# Side-chain chemistry at the surface of a Fis family regulator

How can a small helical protein cover a surface that is partly oily, partly charged and partly exposed backbone? Nonpolar groups gain from leaving water, while polar groups give up water only at a cost that a new partner must repay. Our target, a Fis family transcriptional regulator from Acidovorax, poses this problem where its strands meet a helix. The binder is a 70-residue minibinder. All structures and binding changes here come from a computer model's assessment of predicted interfaces, not from measurement.

Target sequence: MADLTLERLRELLHYDPETGIFTRLIGVRGAAAGRQAGALDSYGYLRMSIDSKRYKNHRVAWFYVHGKWPAMMLDHINQVKTDNRIANLREVTASENVQNTSLMANNTSGYRGVTWSKKKQRWKAQIAVNQKRIVLGHFDTAEGAFMAYAKAANAIHTHNPNAAVVP

Starting binder sequence: SSELEDLVTLAAIVLVKLYQKDPEKANKIIDEHNAKVDSEDHTAEKMREFLSYLKANFPELVAQAEEIMQ

Structure prediction before any mutation:
């Protein structure tokens, strides 16, 4: 299937940046023209189908406004996952995501995704994607654990942009 | 270091893709993986074994993940 173009997106949907709402301009099976597009997924995000592919509404909003897909994860500034006003969205790099959270979490480990394992006597690296936690491994240093986290986070975000990667 | 990091990254990509396709199966496999990593010494050999399991059961997802890693 061809990738979604901005021209095609604007033929099918209207996005209102002040409300964050997509409205269908052309009806599809089960959703008439004039209806709001998007339904909650199991993780609390709005998702919609466009040309038989599923997309997260907030990522489509970014594409609609800026003409290109976000390079990294998008963050909801007010933490409300359904508030997709463009002013409530910001692009977060993998490095910024890790560093800012470590500082804000009062640095109990110093690194996002990294905790001390008493059982292993080593640093445990974990990544949460779509609210499912995957253990990446145990490492001799906190820095080593963080490098594994950061590499996985960057790879997942860059090559699976519709996945929510939680720091 | 870099081999284990690459193996772990590849596995994570496959599990994310599986989760999008079949979340219940992915959850079971992730839970079993997490339990093994927490209970045993986590080595590149054990990660290669896990990737072999994923390749045997989900060859298309592994191929996609391998292409991403290039």
């Amino acid at each position: 299937m061809a990738d979604l173009t901005l021209e095609r997106l604007r033929e099918l949907l209207h996005y209102d940046p002040e409300t964050g709402i997509f409205t269908r301009l052309i009806g599809v099976r089960g959703a008439a023209a004039g209806r709001q597009a998007g339904a909650l997924d199991s993780y609390g995000y709005l998702r919609m189908s466009i040309d038989s592919k599923r997309y997260k509404n907030h990522r489509v909003a970014w594409f609609y406004v800026h003409g290109k897909w976000p390079a990294m994860m998008l963050d909801h500034i007010n933490q409300v996952k359904t508030d997709n006003r463009i002013a409530n969205l910001r692009e977060v790099t993998a490095s910024e995501n890790v560093q800012n959270t470590s500082l804000m979490a009062n640095n109990t480990s110093g690194y996002r995704g990294v905790t001390w394992s008493k059982k292993k006597q080593r640093w445990k690296a974990q990544i949460a994607v779509n609210q499912k936690r995957i253990v990446l491994g145990h490492f001799d240093t906190a820095e080593g654990a963080f490098m594994a986290y950061a590499k996985a986070a960057n790879a997942i975000h860059t090559h699976n942009p519709n996945a929510a990667v939680v720091p | 270091s870099s081999e284990l990091e690459d193996l772990v990254t590849l596995a994570a990509i496959v599990l994310v893709k599986l989760y999008q396709k079949d979340p219940e199966k992915a959850n079971k496999i992730i839970d079993e993986h997490n339990a093994k990593v927490d209970s045993e010494d986590h080595t590149a050999e054990k990660m290669r074994e896990f990737l072999s399991y994923l390749k045997a059961n989900f060859p298309e997802l592994v191929a996609q993940a391998e292409e991403i890693m290039q």

Each mutant is compared with the parent sequence, meaning the best design up to that point. Substitutions are always in the binder.

## 1. Q20M

Q20, on the binder's helix 1, forms a hydrogen bond with target N160. With methionine in its place, the modelled interaction gets stronger. M20 only grazes target N130, so its direct contacts explain little, although a nonpolar side chain may be cheaper than an amide to shield from water here. Q20M enters the parent sequence.

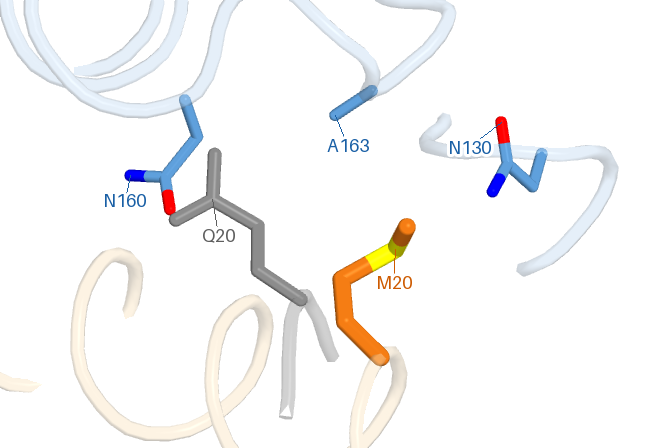
Q20M near target N130, N160 and A163, with the old side chain in gray, the new one in orange and target residues in blue. Throughout, dashed lines are the polar contacts of just the one model drawn; the text follows the consensus of the predictions, so the two can differ.

## 2. Q70D

Q70 ends the binder chain and has no lasting contact with the target. The aspartate mutant is predicted to bind about as well as the parent. D70 finds no stable partner either, which probably explains why the added charge matters so little. The parent keeps Q70.

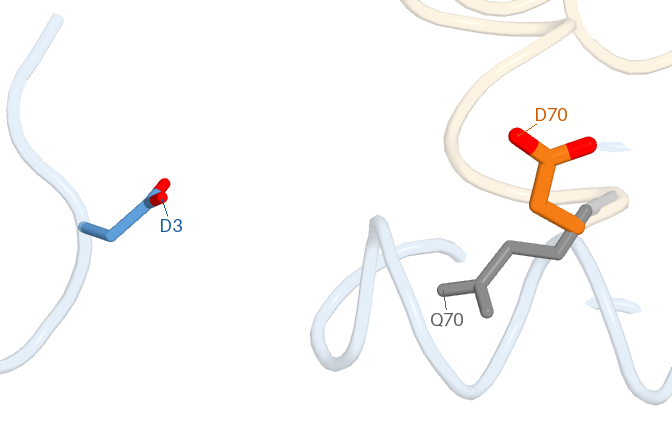
Q70D, shown with target D3.

## 3. E5K

E5, early in helix 1, rests against target A148. Reversing its charge strengthens the modelled interaction. K5 forms a salt bridge with target D140 and lies against F139, though it also approaches the positive R122.

Contacts shift elsewhere too: binder V16 reaches target I134, binder I68 reaches target A155, and the backbone hydrogen bond to target K120 passes from binder E40 to S39. The gain may therefore reflect a resettled interface as much as the new charge pair. K5 is carried forward.

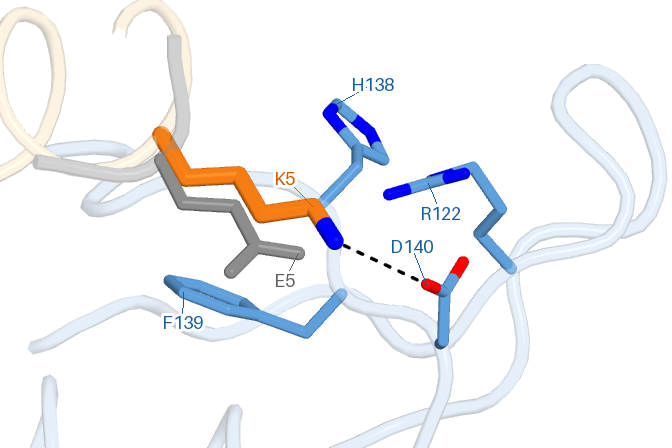
E5K with target R122, H138, F139 and D140, the old binder overlaid on the new pose.

## 4. N34L

N34, on helix 2, hydrogen-bonds to the backbone of target R133 and V135 and also touches the V135 side chain. The leucine mutant is predicted to bind far worse, and the model cannot place it reliably. Leucine is similar in size but has no amide, so it would presumably cover the strand's polar backbone without satisfying it. N34 stays.

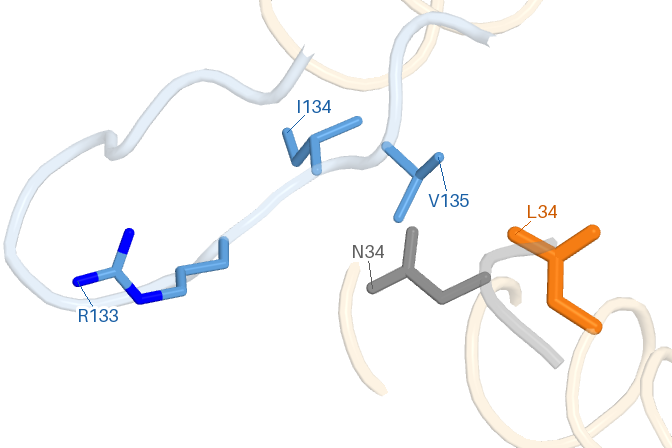
N34L modelled onto the parent's pose beside target R133, I134 and V135.

## 5. A12I and V16R

These residues lie a turn apart on helix 1. A12 touches target L136, and V16 sits among target V129, I134 and I156. Substituting both makes the modelled interaction much weaker, with no trustworthy arrangement of the complex. Isoleucine may crowd a space suited to alanine, and arginine would bring charge into an oily patch. We cannot assign the loss to either alone, and neither is kept.

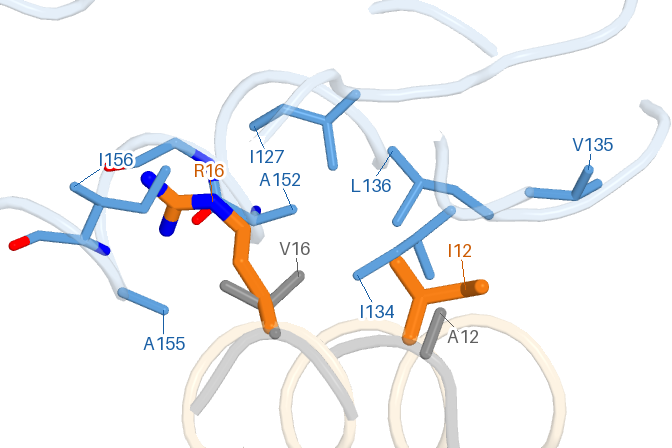
A12I and V16R modelled onto the parent's pose, among target residues including I134, L136, A152 and I156.

## 6. T9Y

T9, on helix 1, hydrogen-bonds to the backbone of target L136. Tyrosine leaves predicted binding essentially unchanged. Y9 lies against target L136 and A148 and hydrogen-bonds to the backbone of A148 and A152. The new contacts seem to repay the lost bond and no more, so the parent retains T9.

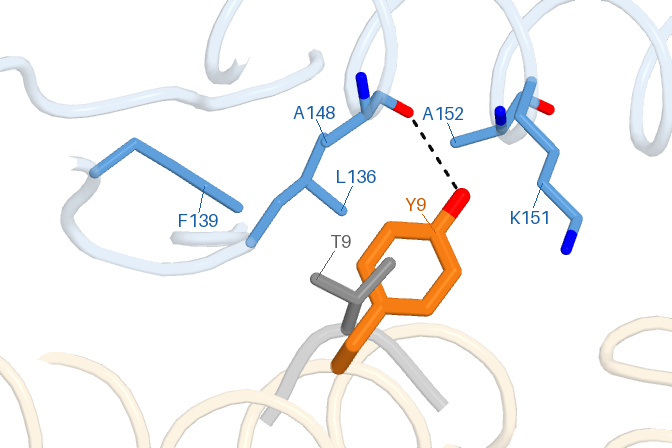
T9Y with target L136, F139, A148, K151 and A152.

## 7. D38E

D38, on helix 2, forms a salt bridge with target K124. Lengthening it to glutamate weakens the modelled interaction. The salt bridge survives, but binder V16 loses target I134, binder S39 loses its backbone bond to target K120, and the start of helix 1 changes contacts. Perhaps the longer side chain preserves the charge pair only by shifting the binder. D38 remains.

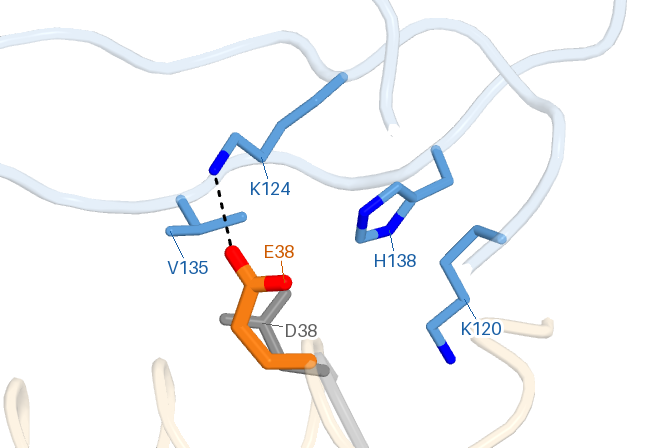
D38E with target K120, K124, V135 and H138.

## 8. E40A

E40, in the loop after helix 2, only brushes target K119 and K120. With alanine here the binder is predicted to bind far worse, and its position on the target becomes uncertain. Such light contacts do not explain so large a loss. Longer-range attraction to the lysines, or an effect on loop shape, is possible. E40 is retained.

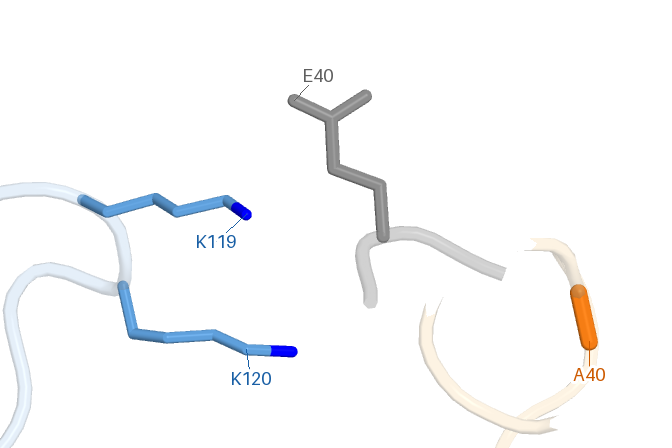
E40A modelled onto the parent's pose near target K119 and K120.

## 9. H42M

H42, in the same loop, makes glancing contact with target K120. The methionine mutant is predicted to bind worse. M42 has no consistent target partner, and binder D41 now forms a salt bridge with target K120. Meanwhile binder V16 and I68 lose target I134 and A155, respectively, which suggests an indirect effect on how the binder sits. The parent is unchanged.

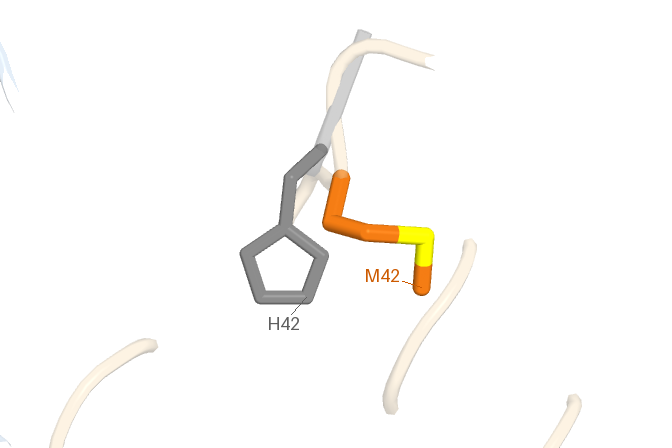
H42M with the old binder overlaid on the new pose and no target residue near enough to draw.

## 10. Y19Q and D38N

Y19, on helix 1, lies against target V129 and K132, while D38 pairs with target K124. When both become amides, the modelled interaction gets weaker. Q19 hydrogen-bonds to target N130 and the backbone of V129, and N38 hydrogen-bonds to K124. These bonds may be poor compensation for an aromatic surface and a salt bridge, but the effects cannot be separated. Neither substitution is adopted.

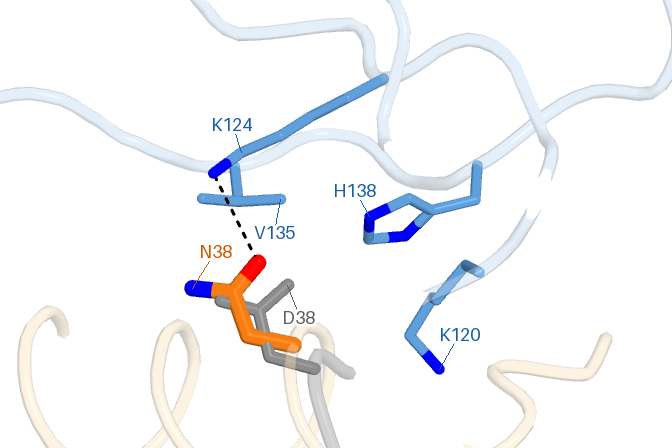
The D38N substitution of this mutant, with target K120, K124, V135 and H138.

## 11. Y19W

Here Y19 alone changes, its ring having covered target V129 and K132. Predicted binding is far worse with tryptophan, and no dependable complex emerges. The larger ring system may not fit, or the tyrosine hydroxyl may matter in a way the contacts do not show. Being aromatic is apparently not enough, and Y19 stays.

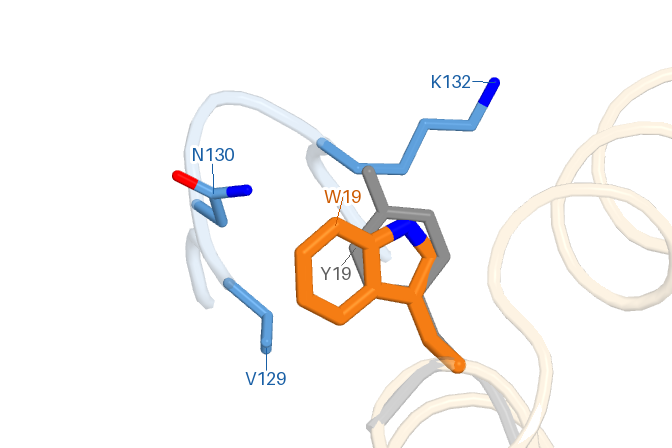
Y19W modelled onto the parent's pose beside target V129, N130 and K132.

## 12. I13Q

I13, on helix 1, nestles against K151 and A152 of the target's helix. Glutamine makes the modelled interaction much weaker. Q13 instead touches target A155 and hydrogen-bonds to its backbone, while binder V16 loses target I134 and binder N27 loses its hydrogen bond to target K132. A branched hydrocarbon probably suits the alanine and the lysine's carbon chain better than an amide does. The parent keeps I13.

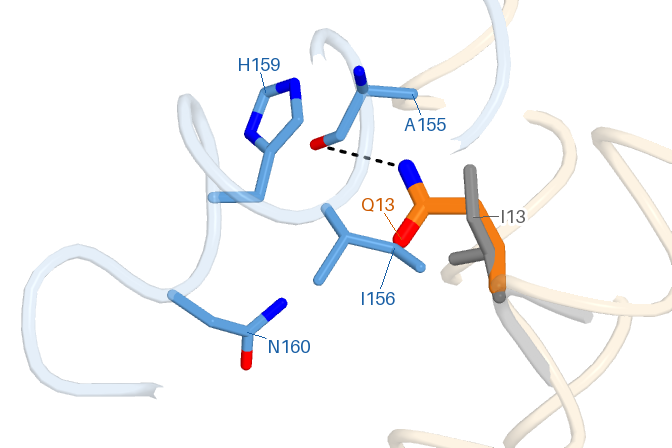
I13Q with target A155, I156, H159 and N160, the old binder overlaid on the new pose.

## 13. N34E

We return to N34 and its hydrogen bonds to the backbone of target R133 and V135. The glutamate mutant is predicted to bind far worse, with no reliable placement on the target. An amide can both donate and accept hydrogen bonds, whereas a carboxylate only accepts them. Leucine and glutamate thus both lack what the strand edge appears to need, and N34 is kept.

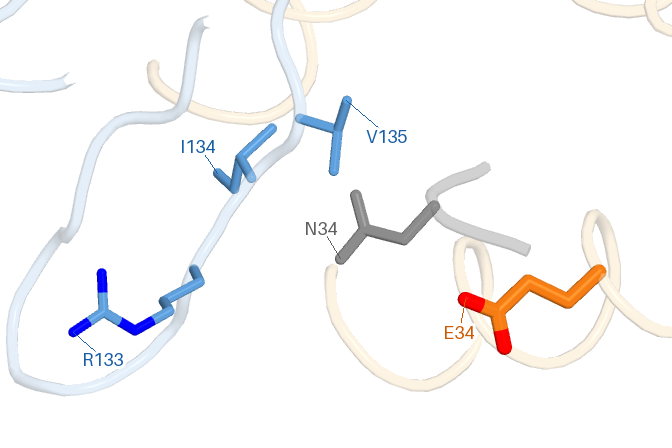
N34E modelled onto the parent's pose beside target R133, I134 and V135.

## 14. M20Q

In the current parent, M20 rests against target I156. Restoring the original glutamine greatly weakens the modelled interaction. Q20 scarcely reaches target N160, and binder V16 and I68 lose their contacts with target I134 and A155. Together with mutant 1, this suggests that methionine helps by extending the nonpolar face of helix 1. M20 stays.

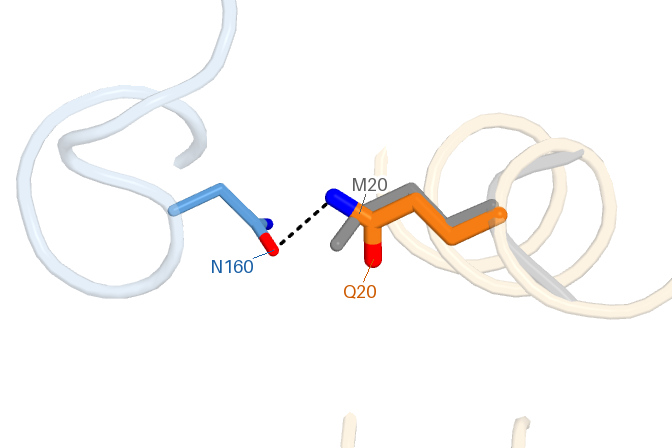
M20Q near target N160, the old binder overlaid on the new pose.

## 15. K5E and N27D

K5 touches target F139 and pairs with D140, close to R122. N27, on helix 2, hydrogen-bonds to target K132. With both positions acidic, the binder is predicted to bind better. E5 still touches F139 but now forms a salt bridge with R122, while lying near the like-charged D140. D27 makes a salt bridge and a backbone hydrogen bond with K132.

Both substitutions are carried forward. Since position 5 is back to its original residue, this sequence differs from mutant 1 only by N27D, yet surpasses the parent that had displaced mutant 1. That comparison points to a benefit from D27, plausibly through its charge pair, but leaves open whether K5E itself helps.

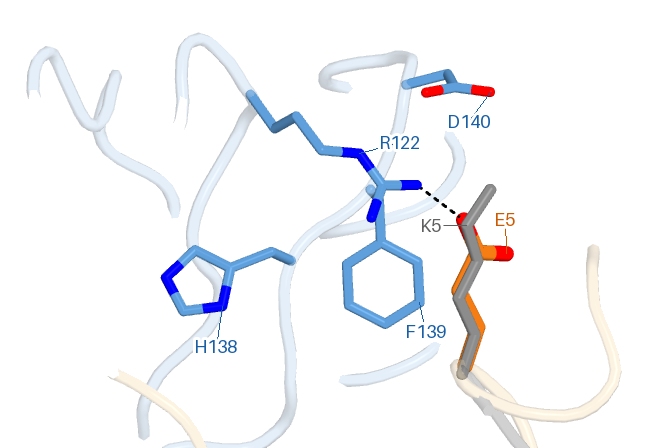
The K5E substitution of this mutant, with target R122, H138, F139 and D140.

## 16. K17R

K17, on helix 1, lightly touches target A155. Arginine keeps the charge, and the modelled interaction gets weaker. R17 hydrogen-bonds to target N160 and the backbone of H159, but binder T9 loses its bond to the backbone of target L136 and binder E5 leaves target F139. The new bonds may draw the helix away from a better position. K17 is retained.

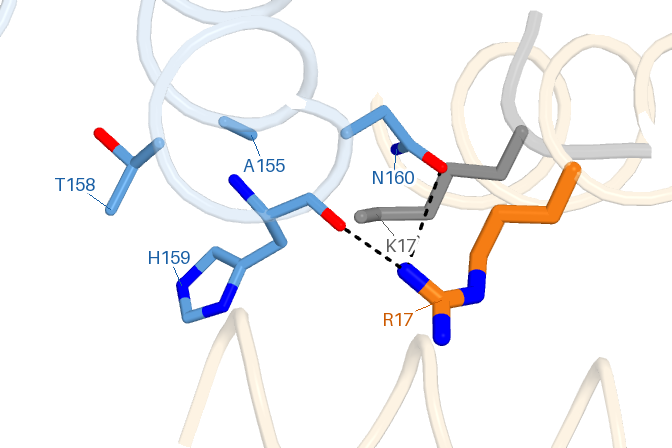
K17R with target A155, T158, H159 and N160.

## 17. I13E

I13 still lies against target K151 and A152. With glutamate, predicted binding is worse. E13 just grazes target A155 and makes no salt bridge with K151. Binder T9 also loses target L136 and A148, and binder M20 loses target I156. As with glutamine, a polar replacement seems to unseat the helix's nonpolar face, so I13 remains.

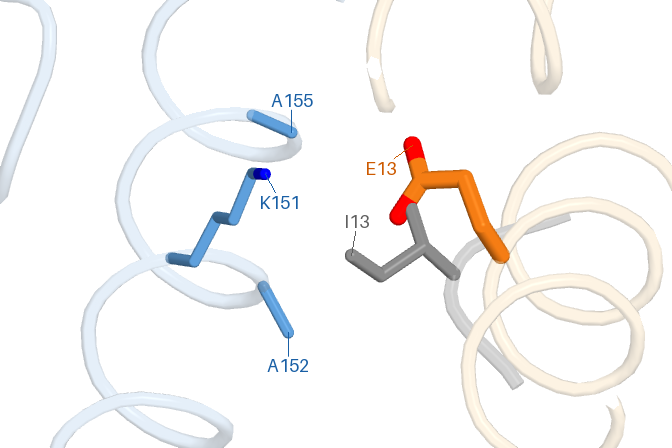
I13E with target K151, A152 and A155.

## 18. V16L

V16 occupies the patch formed by target V129, I134 and I156. The modelled interaction is about as strong with leucine. L16 keeps those contacts and also reaches target A152, so the patch seems to accommodate a slightly larger hydrocarbon without rewarding it. The parent keeps V16.

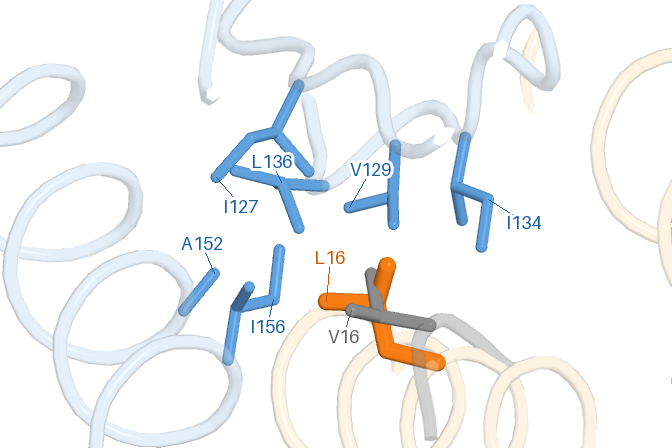
V16L with target I127, V129, I134, L136, A152 and I156.

## What this target asks of a binder

The best design is mutant 15, which differs from the start by Q20M and N27D. It is predicted to bind far better than the starting design, and the model is confident of its interface.

Final binder sequence: SSELEDLVTLAAIVLVKLYMKDPEKADKIIDEHNAKVDSEDHTAEKMREFLSYLKANFPELVAQAEEIMQ

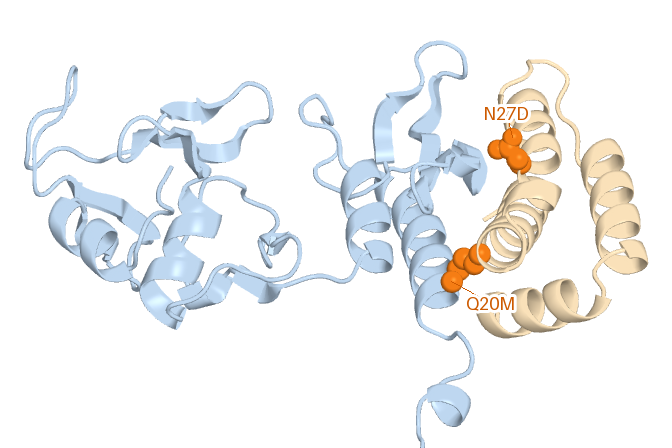
The final complex, with the target in pale blue, the binder in pale orange and side chains that differ from the start as orange spheres.

The predictions favor a nonpolar face on helix 1: isoleucine at 13 against target K151 and A152, valine or leucine at 16 against target V129, I134 and I156, and methionine at 20 against target I156. Tyrosine is preferred to tryptophan at 19. Position 9 takes threonine or tyrosine, and position 5, between opposite target charges, finds a partner as either glutamate or lysine.

On helix 2, they favor asparagine at 34 to satisfy the backbone of target R133 and V135, with acids facing the target's lysines: D27 and D31 at K132, and D38 at K124. Loop residues E40 and H42 are best retained despite their sparse contacts.

The changes to avoid, in these predictions, are polar residues at 13, glutamine at 20, loss of the amide at 34, longer side chains at 17 and 38, and bulk at 12 combined with charge at 16. An added hydrogen bond is no sure gain when the nonpolar contacts around it are lost.